The target was the NIF system FeS cluster assembly NifU C-terminal domain-containing protein from the Terrabacteria group.

Target sequence: MAEETIDKQIEEVLDKVRPFLKREGGDIEYIGFKDGVVYVRMVGACNGCLYADADISQGVEIILMEEVPGVIRCDASMNLPEDVMNEYLARKEKEMETPTEEPKKE

Starting antibody Fv, heavy (HC) and light (LC) chains: VH: QVQLQESGPGLVKPSQTLSLTCTVSGDIIRFFAFNWIRQPPGKGLEYIGYIRLSESTNYNPSLKSRVTISRDTSKNQFSLKLSSVTAADTAVYYCASGRLQYWGQGTLVTVSS VL: DVVMTQTPLSLPVTLGQPASISCKSSQSLLIFKDNYQLNWFQQRPGQSPKRLISLASNRDSGVPDRFSGSGSGTDFTLKISRVEAEDVGVYYCWQRLDYSWTFGQGTKLEIK

Structure prediction before any mutation:
Amino acid sequence: MAEETIDKQIEEVLDKVRPFLKREGGDIEYIGFKDGVVYVRMVGACNGCLYADADISQGVEIILMEEVPGVIRCDASMNLPEDVMNEYLARKEKEMETPTEEPKKE
Amino acid sequence: QVQLQESGPGLVKPSQTLSLTCTVSGDIIRFFAFNWIRQPPGKGLEYIGYIRLSESTNYNPSLKSRVTISRDTSKNQFSLKLSSVTAADTAVYYCASGRLQYWGQGTLVTVSS
Amino acid sequence: DVVMTQTPLSLPVTLGQPASISCKSSQSLLIFKDNYQLNWFQQRPGQSPKRLISLASNRDSGVPDRFSGSGSGTDFTLKISRVEAEDVGVYYCWQRLDYSWTFGQGTKLEIK
């Protein structure tokens, strides 16, 4: 009955979608999760592209809602709740203190 | 545009394994989680389980010991295996998308000697 | 395991009159604030189920506005403001909050 955290469930979905995004010259960064909302940032060609924020984030949103119970929408605007912002910034600070991510243990 | 289609044998003998495949058409839908649901004739819907894109699964506890759900995303297919079947497993079997928005037509599987 | 209990199990209704179906869960279906992982389905005779309502109150595209969902916590209601002949079928609630997603027993709506 062990369950993966909501963050891990979201990141696993995004990892599987990321190759599709990279073929279009883009990427996606997971920011955080609060109150049913997944916060992401569209990166690269997808950010500021003619269709990227609207079309690709809608596709990712639909996939996340289909895959992860508790997700009700996805937000790519970077208008973040204060606590989501603070946790994201704290995580980014730790990433700067630790060189490159370690291999995932299985 | 999104279509799900169940396929497999309509007749299975007791103690054998029931095996069904769902084929999914649609570009983005191949990234969805998918569900199996069944309905015994004249009775209500019973949830069987789901499989995520990561291939992790979750099953109805009452069926968990006999159920395996798997997928092949490159073929847009996912499958159900239910072992050690009895007459109580006779039902229409449906596949459906993760929020049950899209459903297959259903396939009747009869368990009979 | 979350148990979903529907009442009534059989609902005869006169054409043009309202209908109401109750669904109660053994635990809260709350995600946050007033958002609940409760869904309603209609199964017409001989057809696959069709989703009507998601998140307790969000009507799916193409679903007539005579259908509405409401409720909170553990108590949810599907209402049909004026029953039409095409509404005959079985209605199910379904919860998708946790690991064990379950249906209610179904409510058979029929015209008397």

All structures, and the effect of every substitution, were inferred from computational predictions rather than measured.

The first mutant, HC Phe31Leu in CDR-H1 (numbered sequentially along each chain), ranked higher than the start. Phenylalanine had packed against target Val17 and Ile63, and leucine kept both while also reaching Phe20. The pose shifted, bringing HC Asp27 and Ile28 against target Phe20, although the losses included a salt bridge from HC Arg99 to target Glu66. The smaller side chain may have let the loop settle better on this hydrophobic, helical surface. The mutant became the working design.

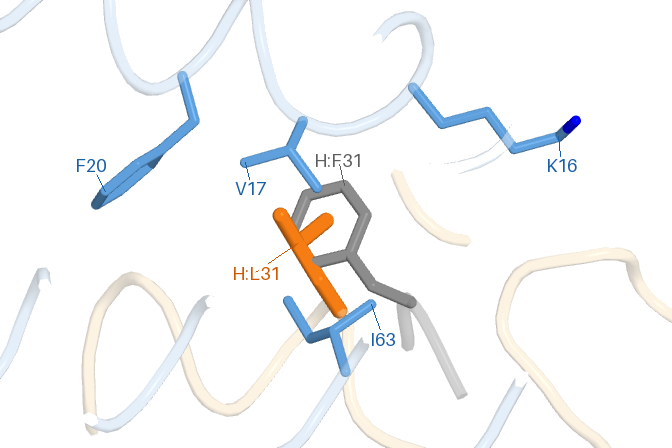
HC Phe31Leu beside target Val17, Phe20 and Ile63, with the old side chain in gray, the new in orange and target residues in blue. The close-ups each come from a single predicted structure, whose polar contacts are dashed; the text follows the consensus of the predictions, so the two can differ.

HC Ile28Tyr, in the same loop, gave a large predicted loss. Isoleucine had rested against target Phe20, Ile56, Gly59 and Ile63, whereas the mutant could not be placed reliably. A bulky ring with a polar hydroxyl was probably ill suited to this nonpolar patch.

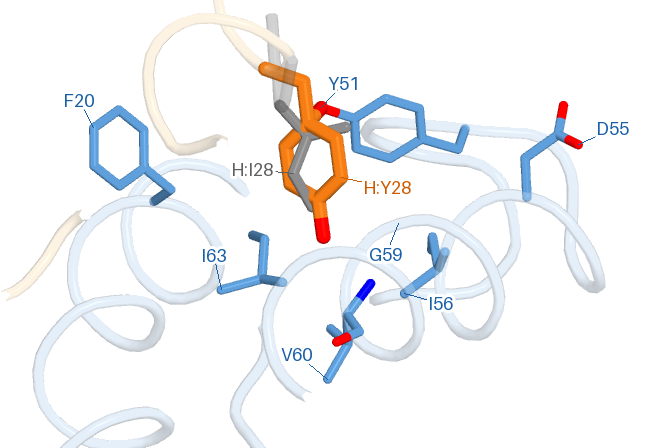
HC Ile28Tyr with target Phe20, Ile56, Gly59 and Ile63.

With HC Ile28Phe, predicted binding was weaker than for the working design. The ring retained target Phe20 and Ile63 but exchanged Ile56 and Gly59 for Val17 and Leu21. Since both aromatic residues fell short, the site appeared to prefer the compact, branched shape of isoleucine, which was kept.

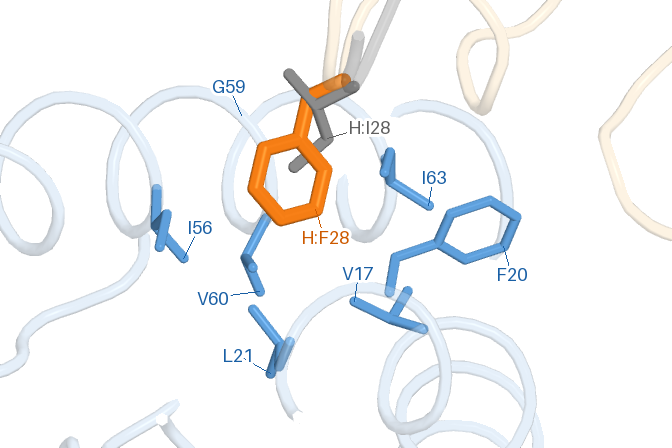
HC Ile28Phe among target Val17, Phe20, Leu21, Ile56, Gly59 and Ile63.

The CDR-H1 substitution HC Ala33Gly sent computed binding sharply down. In the working design, alanine lay against target Glu66 and hydrogen-bonded to it through its backbone; with glycine, no dependable pose emerged. Removing the methyl group may have both cost packing and loosened the backbone that made this bond.

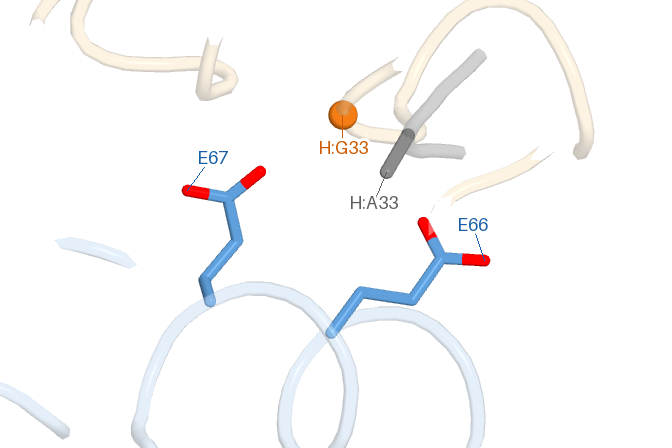
HC Ala33Gly next to target Glu66 and Glu67.

LC Tyr99Lys, in CDR-L3, left predicted binding essentially unchanged. The tyrosine had leaned on target Pro69, while lysine found no consistent partner, suggesting that this ring contact contributed little. The working design retained tyrosine.

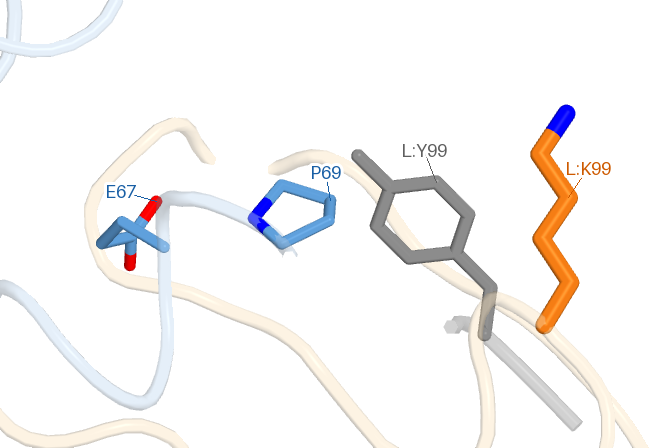
LC Tyr99Lys with target Glu67 and Pro69.

The HC Ala33Tyr mutant was a much poorer predicted binder. Alanine's packing and backbone hydrogen bond with target Glu66 gave way to a complex of uncertain geometry. Where the main chain approached the target so closely, there was probably no room for an aromatic ring.

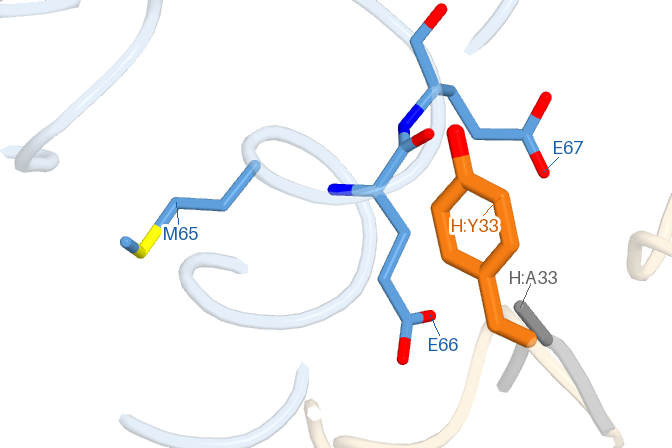
HC Ala33Tyr, overlaid on the working design's pose, beside target Glu66 and Glu67.

In CDR-H2, HC Leu53Phe ranked far lower than the working design. Leucine had packed along target Lys16 while its backbone hydrogen-bonded to Glu67. The mutant's placement was too uncertain to assign contacts, but the wider, rigid ring may have been unable to lie along the lysine without displacing that backbone.

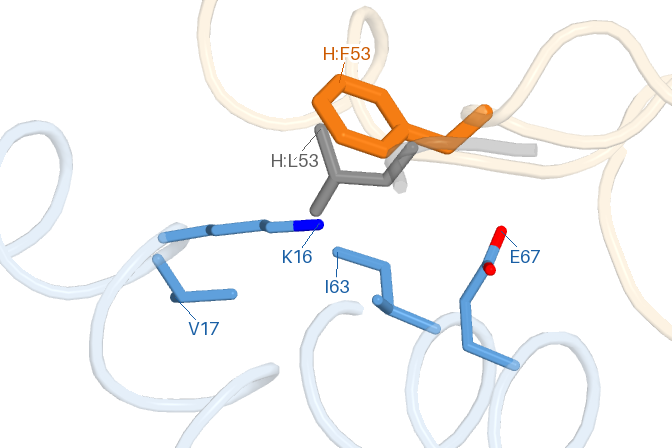
HC Leu53Phe near target Lys16, Val17, Ile63 and Glu67.

At the adjacent position, HC Ser54Gly made predicted binding much weaker. Serine had hydrogen-bonded to target Glu67 through both backbone and side chain, and the mutant had no well-defined pose. Glycine offered no hydroxyl to the acidic residue and may also have made the loop too flexible.

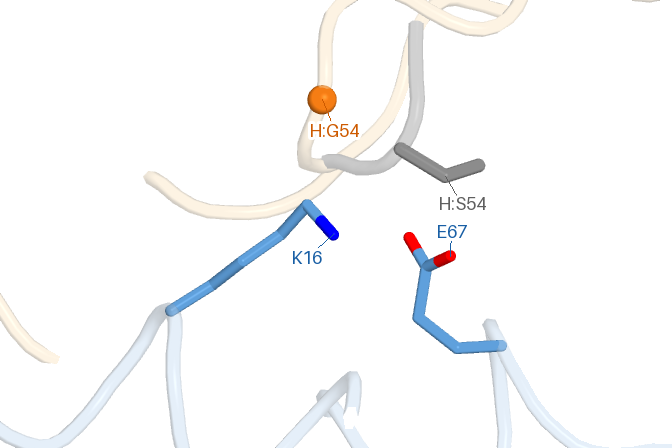
HC Ser54Gly, superimposed on the working design's pose, with target Lys16 and Glu67.

HC Leu31Tyr produced a large predicted loss. Leucine had fitted against target Val17, Phe20 and Ile63, but the tyrosine mutant yielded no trustworthy arrangement. Together with the earlier advantage over phenylalanine, this suggested that the site disfavored aromatic bulk, perhaps more so when a hydroxyl had to be buried.

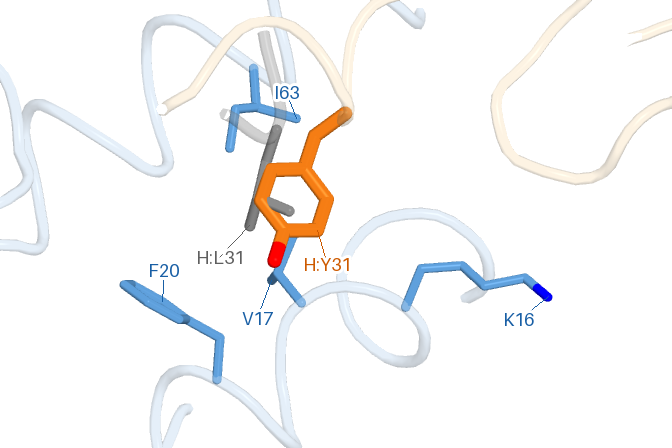
HC Leu31Tyr with target Lys16, Val17, Phe20 and Ile63.

With LC Gln37Tyr, in CDR-L1, computed binding went up. Glutamine had made no persistent contact, and tyrosine only grazed Pro69 and Gly70 in a target loop. The larger side chain may have filled space at the edge of the interface, though such light contact did not fully explain the gain. The substitution was carried forward alongside HC Leu31.

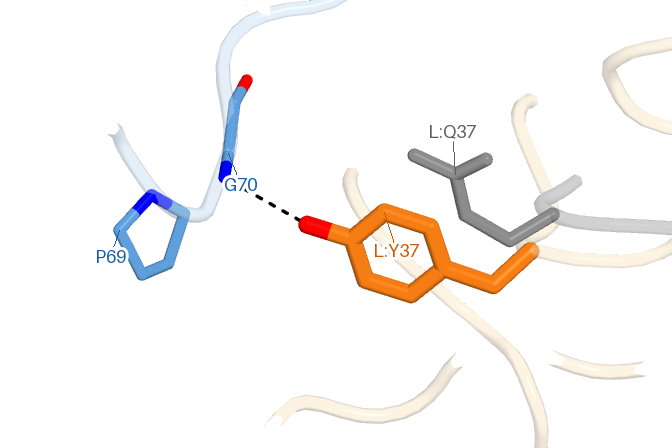
LC Gln37Tyr beside target Pro69 and Gly70.

HC Ala33Asn ranked far lower than the updated working design. Alanine had sat against target Glu66 with its backbone hydrogen-bonded, whereas the asparagine mutant could not be positioned with confidence. Glycine, tyrosine and asparagine had all fared badly, implying that a methyl group closely matched the available space.

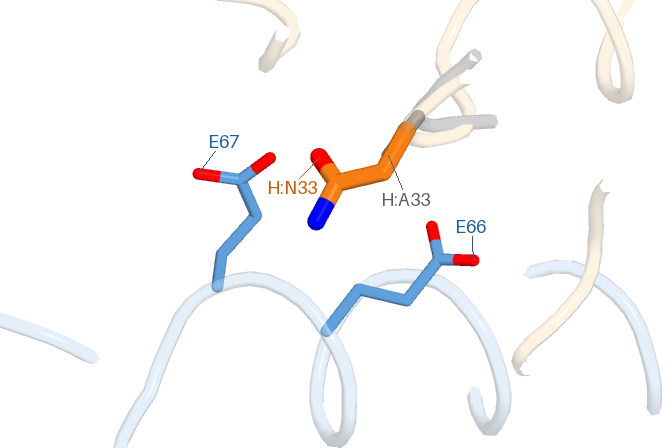
HC Ala33Asn with target Glu66 and Glu67.

The CDR-H3 mutant HC Arg99Ile was a better predicted binder. Arginine had contacted target Ile62, Met65 and Glu66, with a backbone hydrogen bond to the last; isoleucine kept only the packing against Met65 and Glu66. The contacts alone therefore did not account for the gain. Since arginine's salt bridge had disappeared with the earlier shift in pose, a compact nonpolar residue may have covered the methionine without the cost of burying a charge. Isoleucine entered the working design.

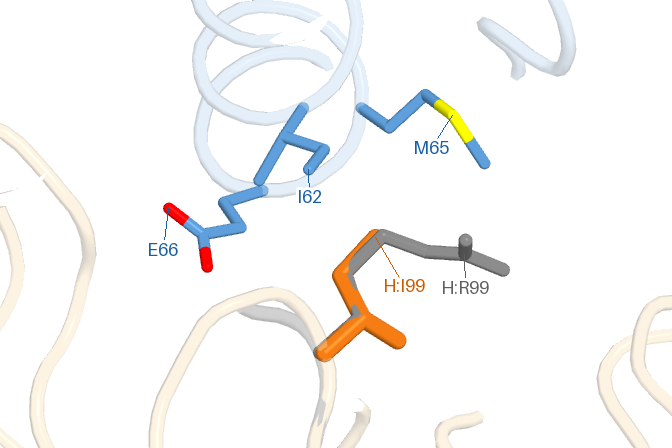
HC Arg99Ile alongside target Ile62, Met65 and Glu66.

For HC Ser54Tyr, computed binding went down steeply. Serine's hydrogen bonds to target Glu67 were replaced by packing against Lys16 and a hydrogen bond to the backbone of Glu12. HC Leu53 gained packing with target Glu67, but HC Ile28 lost target Phe20 and Ile56. As with glycine, the result pointed to the value of a short hydroxyl side chain directed at Glu67, for which the new contacts apparently could not compensate.

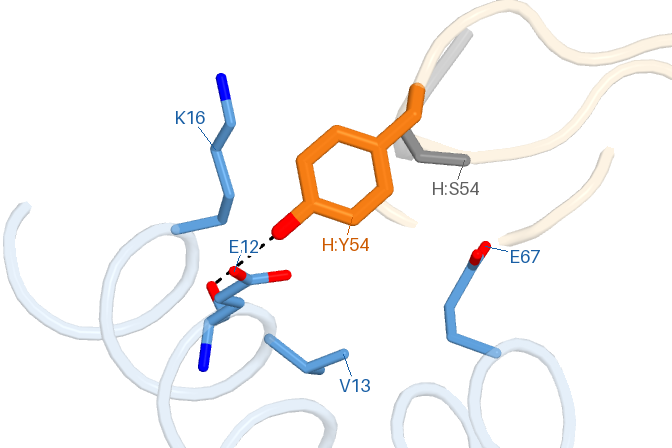
HC Ser54Tyr among target Glu12, Val13, Lys16 and Glu67.

The LC Tyr99Asn mutant ranked about level with the working design. Like lysine, asparagine gave up the contact with target Pro69 and formed no stable replacement, supporting the view that this position was peripheral. The substitution was not adopted.

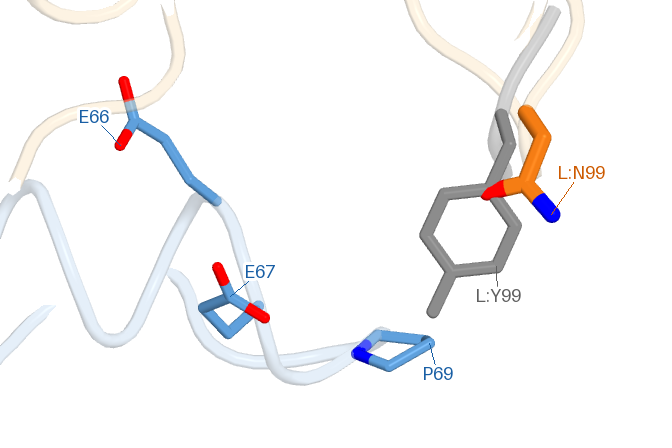
LC Tyr99Asn near target Glu66, Glu67 and Pro69.

HC Ile99Lys gave much weaker predicted binding. Lysine still touched target Met65 and restored the backbone hydrogen bond to Glu66, but it lost isoleucine's packing against that glutamate and formed no salt bridge. With both basic residues ranking below isoleucine, nonpolar packing seemed to matter more here than opposite charge.

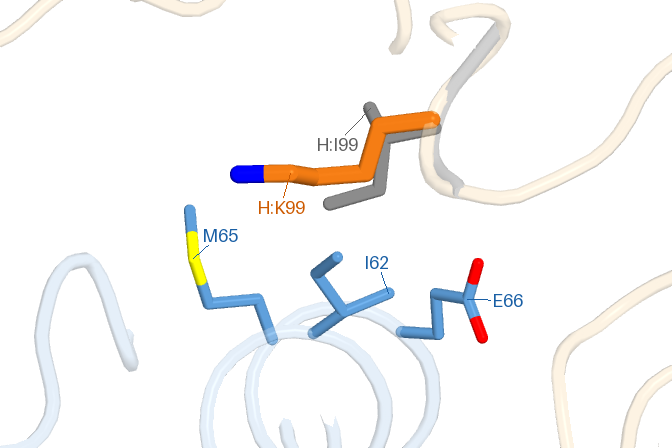
HC Ile99Lys with target Ile62, Met65 and Glu66.

The best design overall combined HC Phe31Leu, LC Gln37Tyr and HC Arg99Ile. It ranked far higher than the start, and its interface was confidently predicted.

Final sequence: VH: QVQLQESGPGLVKPSQTLSLTCTVSGDIIRLFAFNWIRQPPGKGLEYIGYIRLSESTNYNPSLKSRVTISRDTSKNQFSLKLSSVTAADTAVYYCASGILQYWGQGTLVTVSS VL: DVVMTQTPLSLPVTLGQPASISCKSSQSLLIFKDNYYLNWFQQRPGQSPKRLISLASNRDSGVPDRFSGSGSGTDFTLKISRVEAEDVGVYYCWQRLDYSWTFGQGTKLEIK

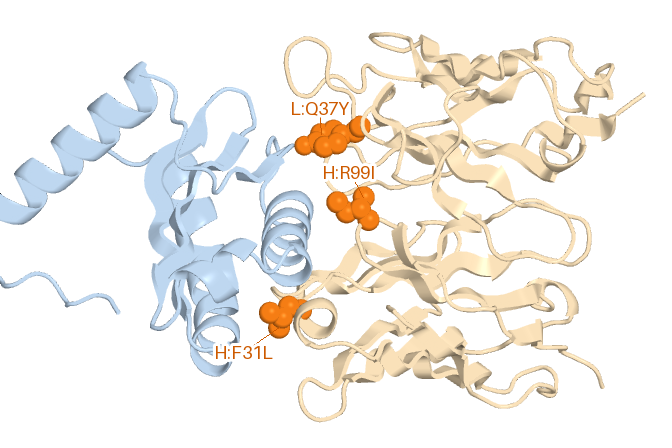
The whole final complex, with the target in pale blue, the binder in pale orange and the side chains that differ from the start as orange spheres.

Taken together, the predictions favored medium-sized aliphatic side chains against the target's helices. HC Ile28 and Leu31 covered the hydrophobic patch around target Phe20 and Ile63, while HC Ile99 lay against Met65 and Glu66. Beside target Glu66 and Glu67, they favored closely fitting, hydrogen-bonded loops, with alanine at HC 33, leucine at HC 53 and serine at HC 54. On the light chain, tyrosine was preferred to glutamine at LC 37, where in the final complex it hydrogen-bonded to the backbone of target Gly70, whereas LC 99 tolerated both polar replacements. The choices to avoid were aromatic rings at HC 28, 31, 33, 53 and 54, glycine at HC 33 or 54, asparagine at HC 33, and a positive charge at HC 99, despite the glutamate nearby.